# Reading a nanobody's interface with a carrier protein

The starting design is a nanobody (VHH) that sits against helices and loops of its target, a carrier domain-containing protein from Pseudomonadota.

Target sequence: MSSTQPPITALGDAPEQSALENELAVLLVESLNLEIAPSEIAPTAPLYGEGLGLDSIDILEVALEVSRKYGFQLRSDDERNQQIFQSLRSLAAHVAQNRGDS

Starting nanobody: EVQLLESGGGEVQPGGSLRLSCAASGFDVEYLDMSWYRQAPGKQREWVSTILPFNLTKYAESVKGRFTISRDNAKNTLYLQMSSLRAEDTAVYYCAADRSRRRRGGPIDYWGQGTLVTVKP

The two are predicted to dock like this:
């Protein structure tokens, strides 16, 4: 169970989505050796723009680690990549739709 | 033996459009930070736009909504579609590639020769 104290914004949302966002925040911090805590990543902040500022090596590493951890391929040619990689929230939504619950 | 060859520059009226191309050889454009920069006469070279792996794009504030960066991995070519052009967009435009970077800029690894865009009054 996540130890994060839910703020008012967690009410009425899918708890499964918030937990997945936290998992991905941890994955990003650890995989990329970020010098911030996972909780410091705002879920809607841009990953590769003004937010975290991920570069090409970071994006390739995230794609590899997400694919490995959740058992599906993030495709480099997906038309939706702008949306998928926009933020933690968008990445988590994509993972939730594609990970193997089966 | 990396090469970046820009084309597509020219003269255009204000409000007009141009598409710049940058043909790359010696590496795959799919896996690097591919960027456009520009340098107006008497000014410092400035960043315009970057495309990352997975076709993720970033733009300078001054060009957001008017310019679109893209690439064709099969042709190994980077593009910049420019629209709603203004006099201040007049510059030499450079294609750039940065193959190994942290989360921010260091020196660009490779530059093209540039292509001139002139927006006439």
């Amino acid at each position: 169970m996540s130890s994060t104290q839910p703020p008012i914004t967690a009410l009425g949302d899918a708890p499964e989505q918030s937990a997945l966002e936290n998992e991905l925040a941890v994955l990003l911090v650890e995989s990329l050796n970020l010098e911030i805590a996972p909780s410091e990543i705002a879920p809607t902040a841009p990953l590769y723009g003004e937010g975290l500022g991920l570069d090409s090596i970071d994006i390739l590493e995230v794609a590899l680690e997400v694919s490995r951890k959740y058992g599906f391929q993030l495709r480099s040619d997906d038309e939706r990549n702008q949306q998928i990689f926009q933020s933690l929230r968008s990445l988590a939504a994509h993972v939730a739709q594609n990970r193997g619950d089966s | 033996e990396v090469q970046l060859l820009e084309s597509g520059g020219g003269e255009v009226q204000p409000g007009g459009s141009l598409r710049l191309s940058c043909a790359a050889s010696g590496f795959d454009v799919e896996y690097l930070d591919m960027s456009w920069y520009r340098q107006a006469p008497g000014k410092q070279r400035e960043w315009v736009s970057t495309i990352l792996p997975f076709n993720l794009t970033k733009y300078a504030e001054s060009v957001k909504g008017r310019f679109t960066i893209s690439r064709d991995n099969a042709k190994n070519t980077l593009y910049l579609q420019m629209s709603s052009l203004r006099a201040e967009d007049t510059a030499v435009y450079y294609c750039a590639a940065d193959r190994s970077r942290r989360r921010r800029g260091g020196p660009i690894d490779y530059w093209g020769q540039g292509t001139l865009v002139t927006v006439k009054p």

Residues are numbered sequentially along each chain, without an antibody numbering scheme. The binder's CDR2 loop supplies most of the packing: F54 nestles among target residues including I59, A63 and F85, while L52, L56 and K58 lean on target Y48. In CDR1, E30 and D33 hydrogen-bond to target S76 and S56, respectively. From CDR3, R102 and R103 reach the target's acidic D55 and D58.

All structures and outcomes here are computed predictions, and none has been confirmed by experiment. Each trial alters the binder and is compared with the running best, initially the starting design.

## Trial 1: T57S

Problem: What happens when T57S removes a methyl group in CDR2?

Solution: The modelled interface deteriorates. Threonine hydrogen-bonds to target Q82, whereas serine only grazes it, and binder F54 loses its backbone hydrogen bond to target N81. The methyl group may help orient the hydroxyl.

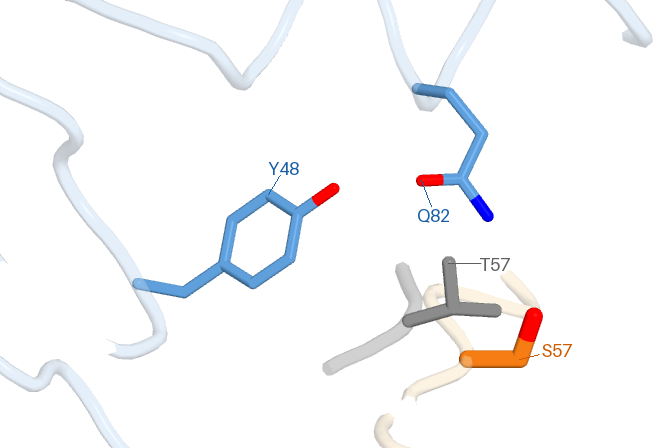
T57S beside target Y48 and Q82, with the old side chain gray, the new one orange and target residues blue. Each close-up shows one of several predicted models, with close polar atoms joined by dashes; the text follows the consensus of the predictions, so the two can differ.

## Trial 2: D33H/R102H

Problem: How does the design fare with D33H/R102H, which puts histidines in CDR1 and CDR3?

Solution: Computed binding goes down sharply. Binder D33 had hydrogen-bonded to the side chain and backbone of target S56, and the backbone of binder R102 to target D55. The variant cannot be placed reliably, so its contacts are unknown and neither substitution can be singled out.

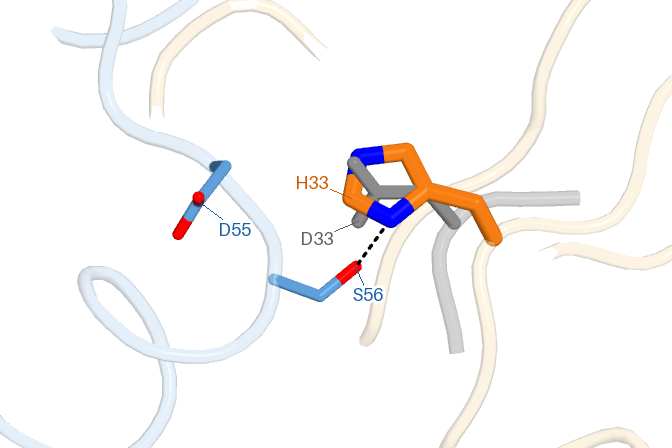
D33H with target D55 and S56.

## Trial 3: T57I/R101Y

Problem: T57I/R101Y brings isoleucine into CDR2 and tyrosine into CDR3. What follows?

Solution: Computed binding goes down. The tyrosine rests against target I57, which arginine only brushed, but the new isoleucine cannot keep threonine's hydrogen bond to target Q82. That loss may outweigh the added packing.

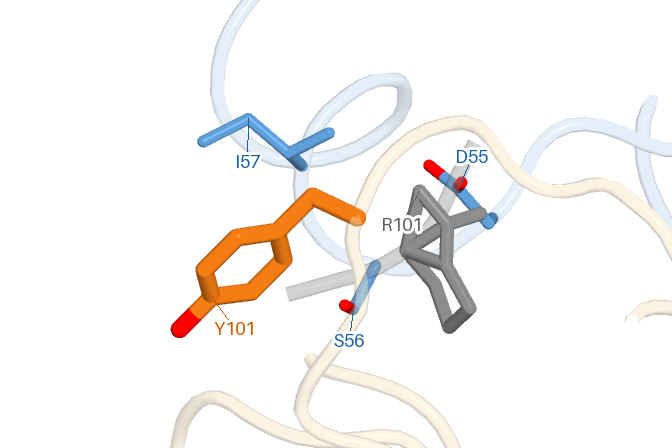
R101Y with target D55, S56 and I57.

## Trial 4: F54M/R103G

Problem: What comes of F54M/R103G, with methionine in CDR2 and glycine in CDR3?

Solution: The modelled interface deteriorates. Methionine keeps most of phenylalanine's neighbors, losing target R75. Glycine gives up arginine's salt bridge to target D58, its hydrogen bond to the target L32 backbone and its packing against target L34 and G53. Either substitution could be responsible.

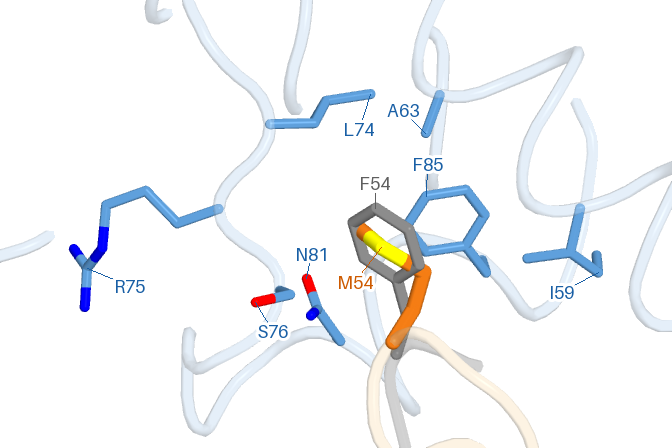
F54M among target I59, A63, L74, R75, S76, N81 and F85.

## Trial 5: D33I/F54Y

Problem: D33I/F54Y removes a charge from CDR1 and adds a hydroxyl to CDR2. How does the interface respond?

Solution: The modelled interface deteriorates badly, leaving no dependable arrangement to inspect. Isoleucine cannot make aspartate's side-chain hydrogen bonds to target S56, and tyrosine's hydroxyl may fit poorly near target A63 and F85. Both explanations are inferences from the starting structure.

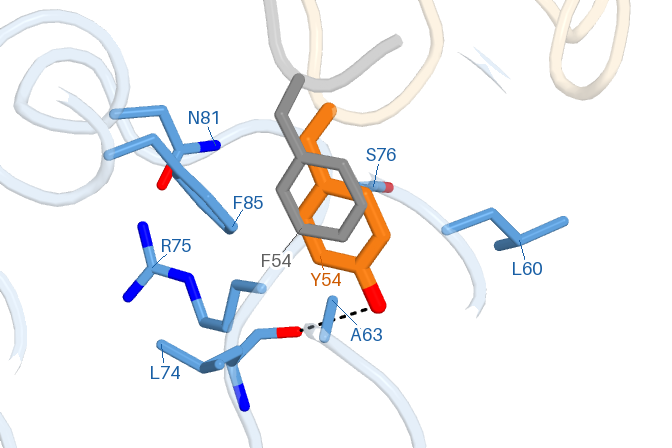
F54Y among target L60, A63, L74, R75, S76, N81 and F85.

## Trial 6: P107G

Problem: What happens when P107G exchanges a rigid CDR3 residue for a flexible one?

Solution: Computed binding goes up, and P107G joins the running best. Neither residue has a lasting contact with the target. Elsewhere, binder D33 gains a backbone hydrogen bond to target S56, binder K58 meets target G49, and binder R103 forms a salt bridge with target E61. Glycine may act indirectly, letting the loop settle differently.

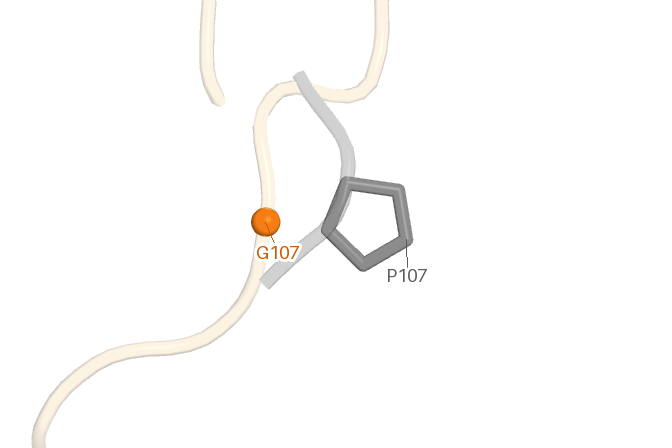
P107G, with no target residue near enough to draw.

## Trial 7: L52P/S100D

Problem: How does L52P/S100D fare, with proline in CDR2 and aspartate in CDR3?

Solution: Computed binding goes down steeply, and the variant's placement is uncertain. Binder L52 had lain against target Y48 and D55, while binder S100 had no stable partner. Proline might distort CDR2, or aspartate might be repelled by the acidic surface nearby.

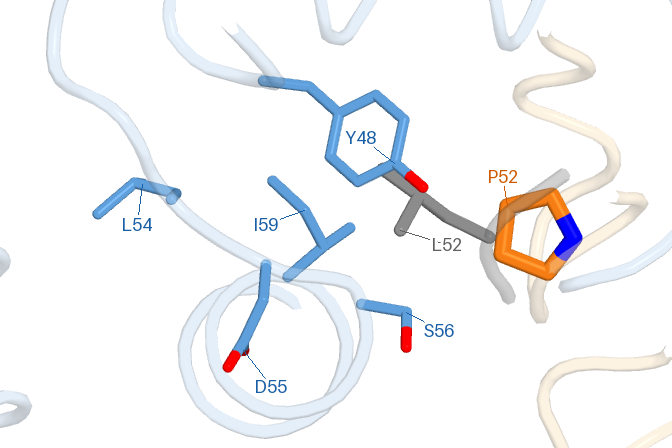
L52P with target Y48, L54, D55, S56 and I59.

## Trial 8: L52D/R104G

Problem: L52D/R104G adds a negative charge to CDR2 and takes a positive one from CDR3. What results?

Solution: The modelled interface deteriorates greatly, and no trustworthy complex emerges. Binder R104 had offered a salt bridge to target D58 and a backbone hydrogen bond to target D55. Glycine cannot form that bridge, and aspartate puts a like charge where leucine touched target D55. Either could hurt.

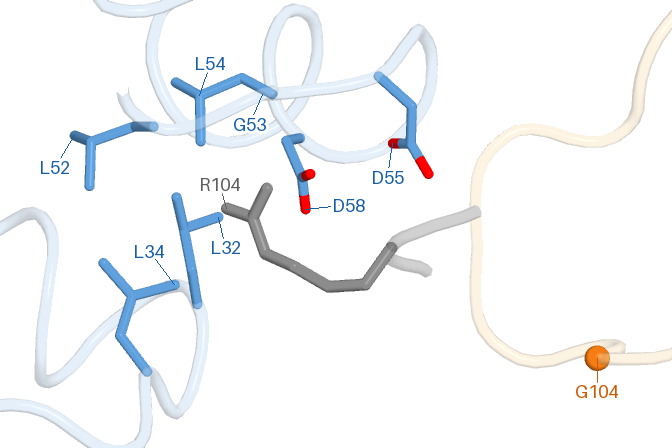
R104G, overlaid on the earlier design's pose, with target L32, L34, L52, G53, L54, D55 and D58.

## Trial 9: K58L/R101Q

Problem: K58L/R101Q removes a positive charge from both CDR2 and CDR3. What results?

Solution: The modelled interface improves, and both substitutions are carried forward. Leucine lies against target Y48 and G49 as lysine did, and glutamine, like arginine, only skims target I57. The gain comes even though binder R103 and R104 lose salt bridges to target E61 and D58, respectively. A compact nonpolar side chain may suit the target's Y48 ring, but this pair alone cannot show that.

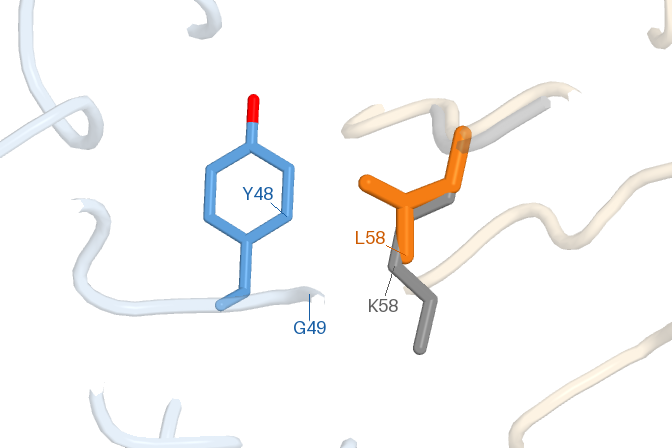
K58L with target Y48 and G49.

## Trial 10: L58K/R102A

Problem: What if L58K/R102A restores the CDR2 lysine and shortens a CDR3 arginine?

Solution: Computed binding goes down a long way. Lysine still touches target Y48 and G49, while alanine loses arginine's salt bridge to target D58 and only grazes target D55. The bridge is the more visible change, but this trial alone cannot divide the effect between the substitutions.

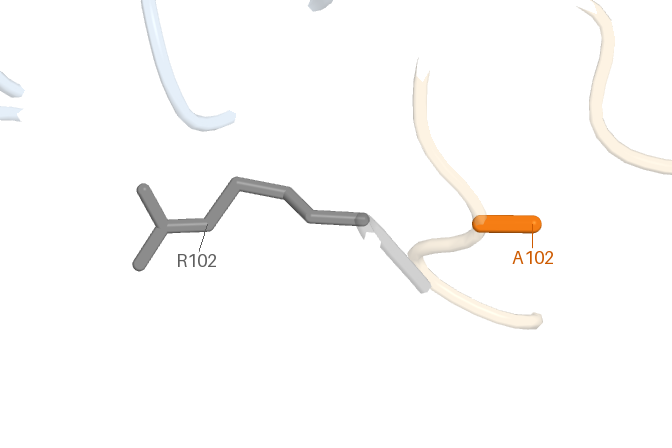
R102A, with the old binder overlaid on the new pose and no target residue close enough to draw.

## Trial 11: S100P/R102A

Problem: How does CDR3 take to the proline and alanine of S100P/R102A?

Solution: The modelled interface deteriorates. Serine had only brushed target D55, and proline now packs against target I57. Alanine, however, loses the salt bridge to target D58 and finds no steady replacement. An added contact does not guarantee a better design.

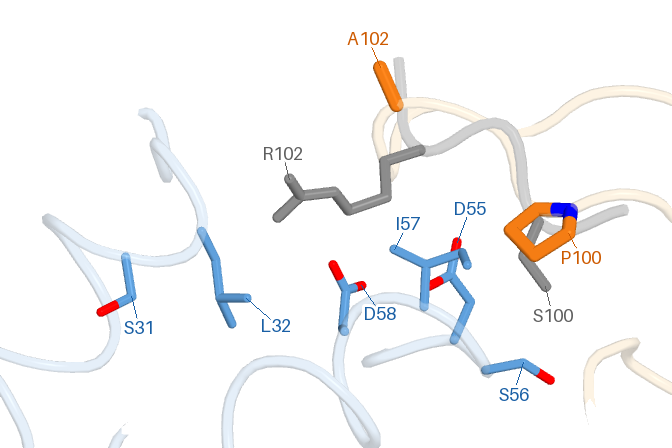
S100P/R102A with target S31, L32, D55, S56, I57 and D58.

## Trial 12: N55L/R102A

Problem: What does N55L/R102A do by making a position in each of CDR2 and CDR3 nonpolar?

Solution: Computed binding holds about level, and the running best stays. Leucine rests on target D77, replacing asparagine's faint touches on target S76 and Q82. Alanine again lacks the bridge to target D58. The effects may cancel, or both may be small.

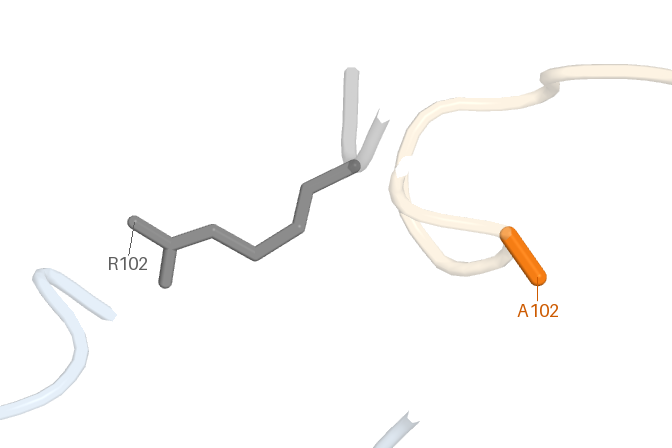
R102A, with the old binder laid onto the new pose and no target residue within drawing range.

## Trial 13: R102A

Problem: What does R102A do alone?

Solution: The modelled interface is essentially unchanged in quality, and R102A is not kept. Its bridge to target D58 disappears, but binder R104 gains salt bridges to target D55 and D58, apparently standing in.

This comparison points to L58K as the main cost in trial 10 and S100P in trial 11, at least alongside R102A. It also suggests that N55L matters little.

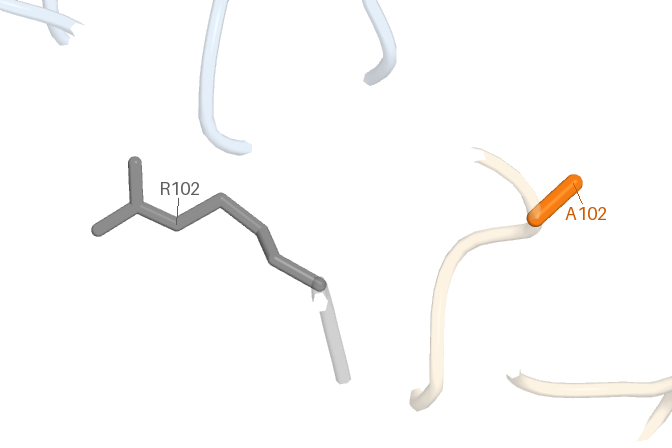
R102A, with the old binder superposed on the new pose and no target residue near enough to show.

## Trial 14: F54S/R102L

Problem: F54S/R102L places serine in CDR2 and leucine in CDR3. How does the design fare?

Solution: Computed binding goes down drastically, with no reliable placement of the binder. Serine is too small and polar to reproduce phenylalanine's packing against target I59, L60, A63 and F85. Since R102A shows that the bridge to target D58 is dispensable, F54S is the likelier cause, although leucine could carry its own cost.

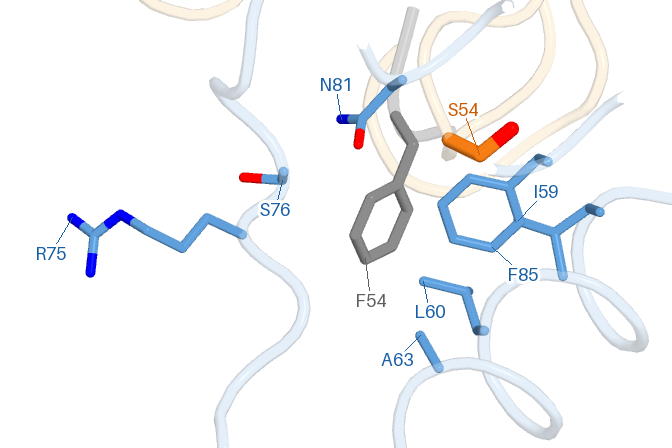
F54S, overlaid on the earlier design's pose, with target I59, L60, A63, R75, S76, N81 and F85.

## Trial 15: T57L/S100K

Problem: What happens when T57L/S100K replaces small hydroxyl-bearing residues in CDR2 and CDR3 with longer ones?

Solution: The modelled interface deteriorates. Leucine touches target Q82 but loses threonine's hydrogen bond, and lysine only skims target D55, S56 and I57. Binder E30 gains a hydrogen bond to target S76, which is not enough. As with T57S and T57I, the setback accompanies loss of the bond to target Q82.

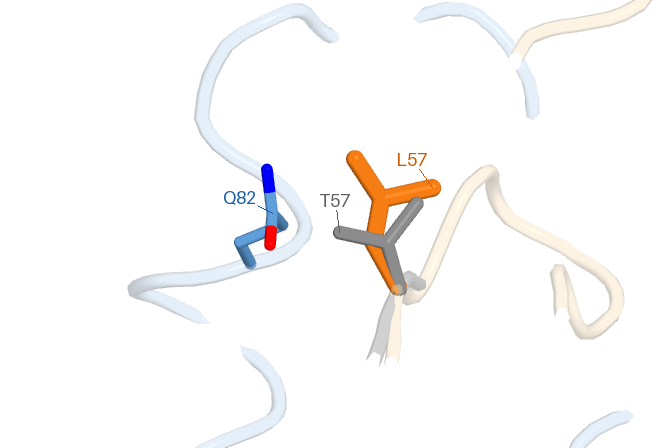
T57L with target Q82.

## Trial 16: P53L/S100P

Problem: P53L/S100P takes a proline out of CDR2 and puts one into CDR3. What follows?

Solution: Computed binding goes up, and both substitutions enter the running best. Binder L53 gives up proline's contact with target L60 but gains a backbone hydrogen bond to target S56, plausibly through the amide hydrogen that proline lacks. Binder P100 packs against target S56 and I57, and binder F54 now reaches target L60. Some contacts go, including binder D33's bond to the target S56 backbone.

Given trial 11, the value of S100P may depend on its surroundings, or P53L may outweigh it.

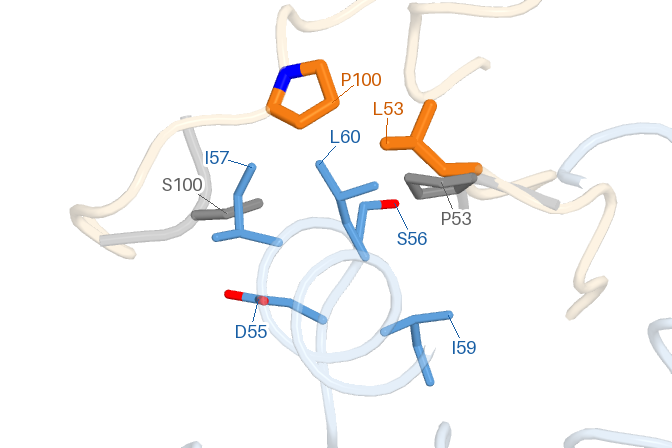
P53L/S100P with target D55, S56, I57, I59 and L60.

## Trial 17: F54M/Q101T

Problem: How does F54M/Q101T fare, with methionine in CDR2 and threonine in CDR3?

Solution: Computed binding goes down. Methionine keeps the backbone hydrogen bond to target N81 but no longer packs against target A63, R75 or N81. Threonine, like glutamine, hardly reaches target I57. The contacts suggest that losing the ring is the cost, though F54M is not tested alone.

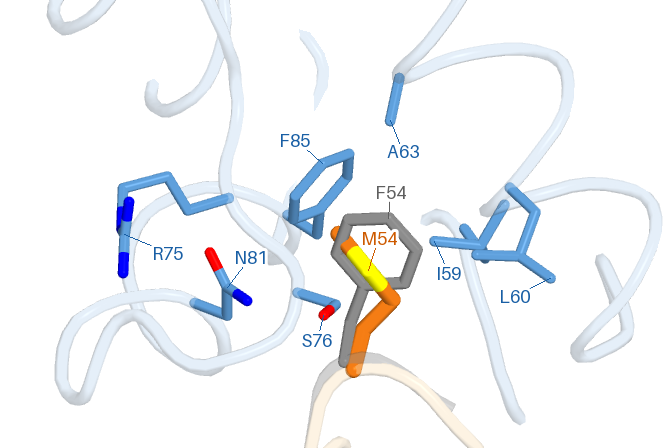
F54M among target I59, L60, A63, R75, S76, N81 and F85.

## Trial 18: L53Q/F54Y

Problem: What comes of L53Q/F54Y, which makes adjacent CDR2 residues more polar?

Solution: The modelled interface deteriorates severely. Glutamine retains leucine's contacts with target S56. Tyrosine loses packing against target L60 and R75, and binder T57 loses packing against target Q82. These modest shifts do not fully explain so large a drop, and burying polar groups without partners may contribute.

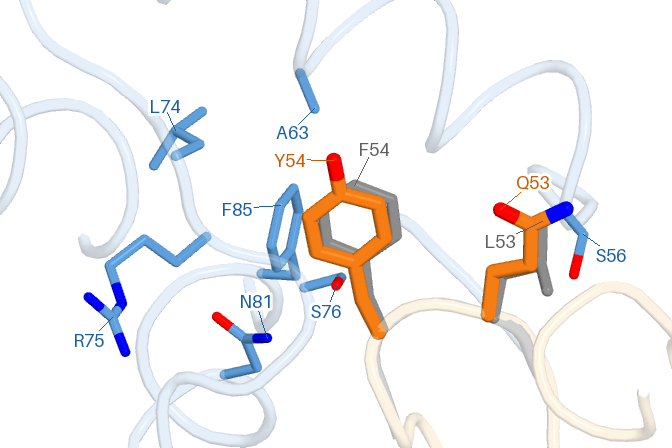
L53Q/F54Y with target S56, A63, L74, R75, S76, N81 and F85.

## Trial 19: L58Y

Problem: What happens when L58Y introduces an aromatic ring into CDR2?

Solution: Computed binding goes down. Tyrosine meets target Y48 and G49 just as leucine does, and binder T57 even gains a backbone hydrogen bond to target Q82, so the contacts do not explain the result. Leucine may simply fit better than a bulkier or charged side chain.

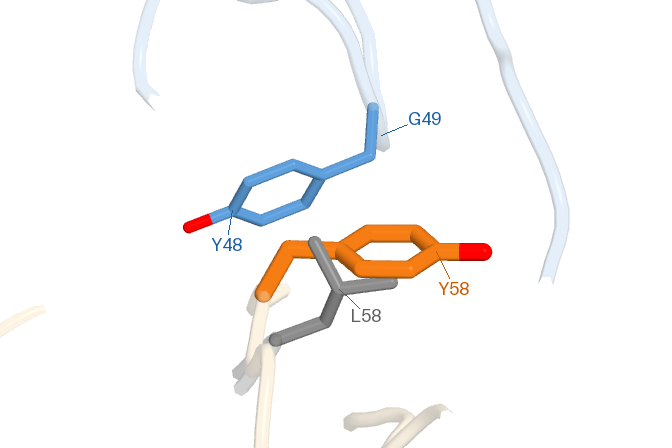
L58Y with target Y48 and G49.

## The resulting design

The overall best carries P53L/K58L/S100P/R101Q/P107G. Its interface is confidently predicted, and its computed binding is far above that of the starting design.

Final nanobody: EVQLLESGGGEVQPGGSLRLSCAASGFDVEYLDMSWYRQAPGKQREWVSTILLFNLTLYAESVKGRFTISRDNAKNTLYLQMSSLRAEDTAVYYCAADRPQRRRGGGIDYWGQGTLVTVKP

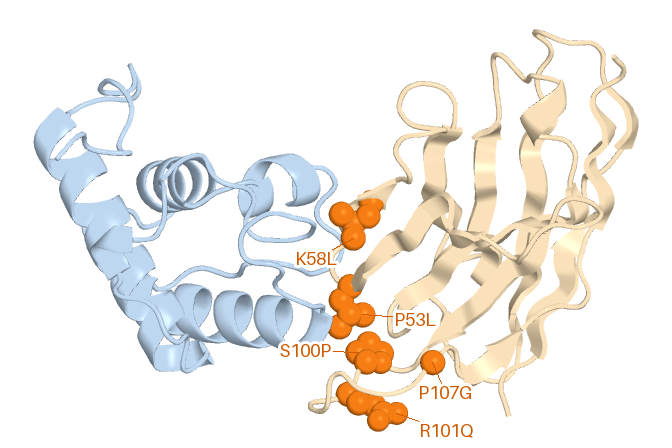
The whole final complex, with the target pale blue, the binder pale orange and side chains that differ from the start as orange spheres.

## What this target wants from a binder

The predictions favor a nonpolar core built on CDR2. Binder F54 lies among target I59, L60, A63 and F85, and every variant with methionine, tyrosine or serine there fares worse, though each includes another substitution. Binder L56, never varied, spans target Y48, I59 and F85. At binder position 58, leucine is preferred to lysine or tyrosine against target Y48 and G49.

Around that core, the predictions favor well-placed hydrogen bonds: binder T57 to target Q82, and both binder D33 and the backbone of binder L53 to target S56. In CDR3, they favor glycine over proline at position 107 and accept P100 when it comes with L53. Binder R102 and R104 end up paired with target E61 and D55, respectively, although R102 appears replaceable when a neighboring arginine can step in.

The changes to avoid, by these predictions, are replacing binder F54 or T57 and putting lysine or tyrosine at binder position 58. Paired substitutions also counsel caution about disturbing binder D33 or L52, turning R103 or R104 into glycine, or adding negative charge opposite the target's acidic D55 and D58.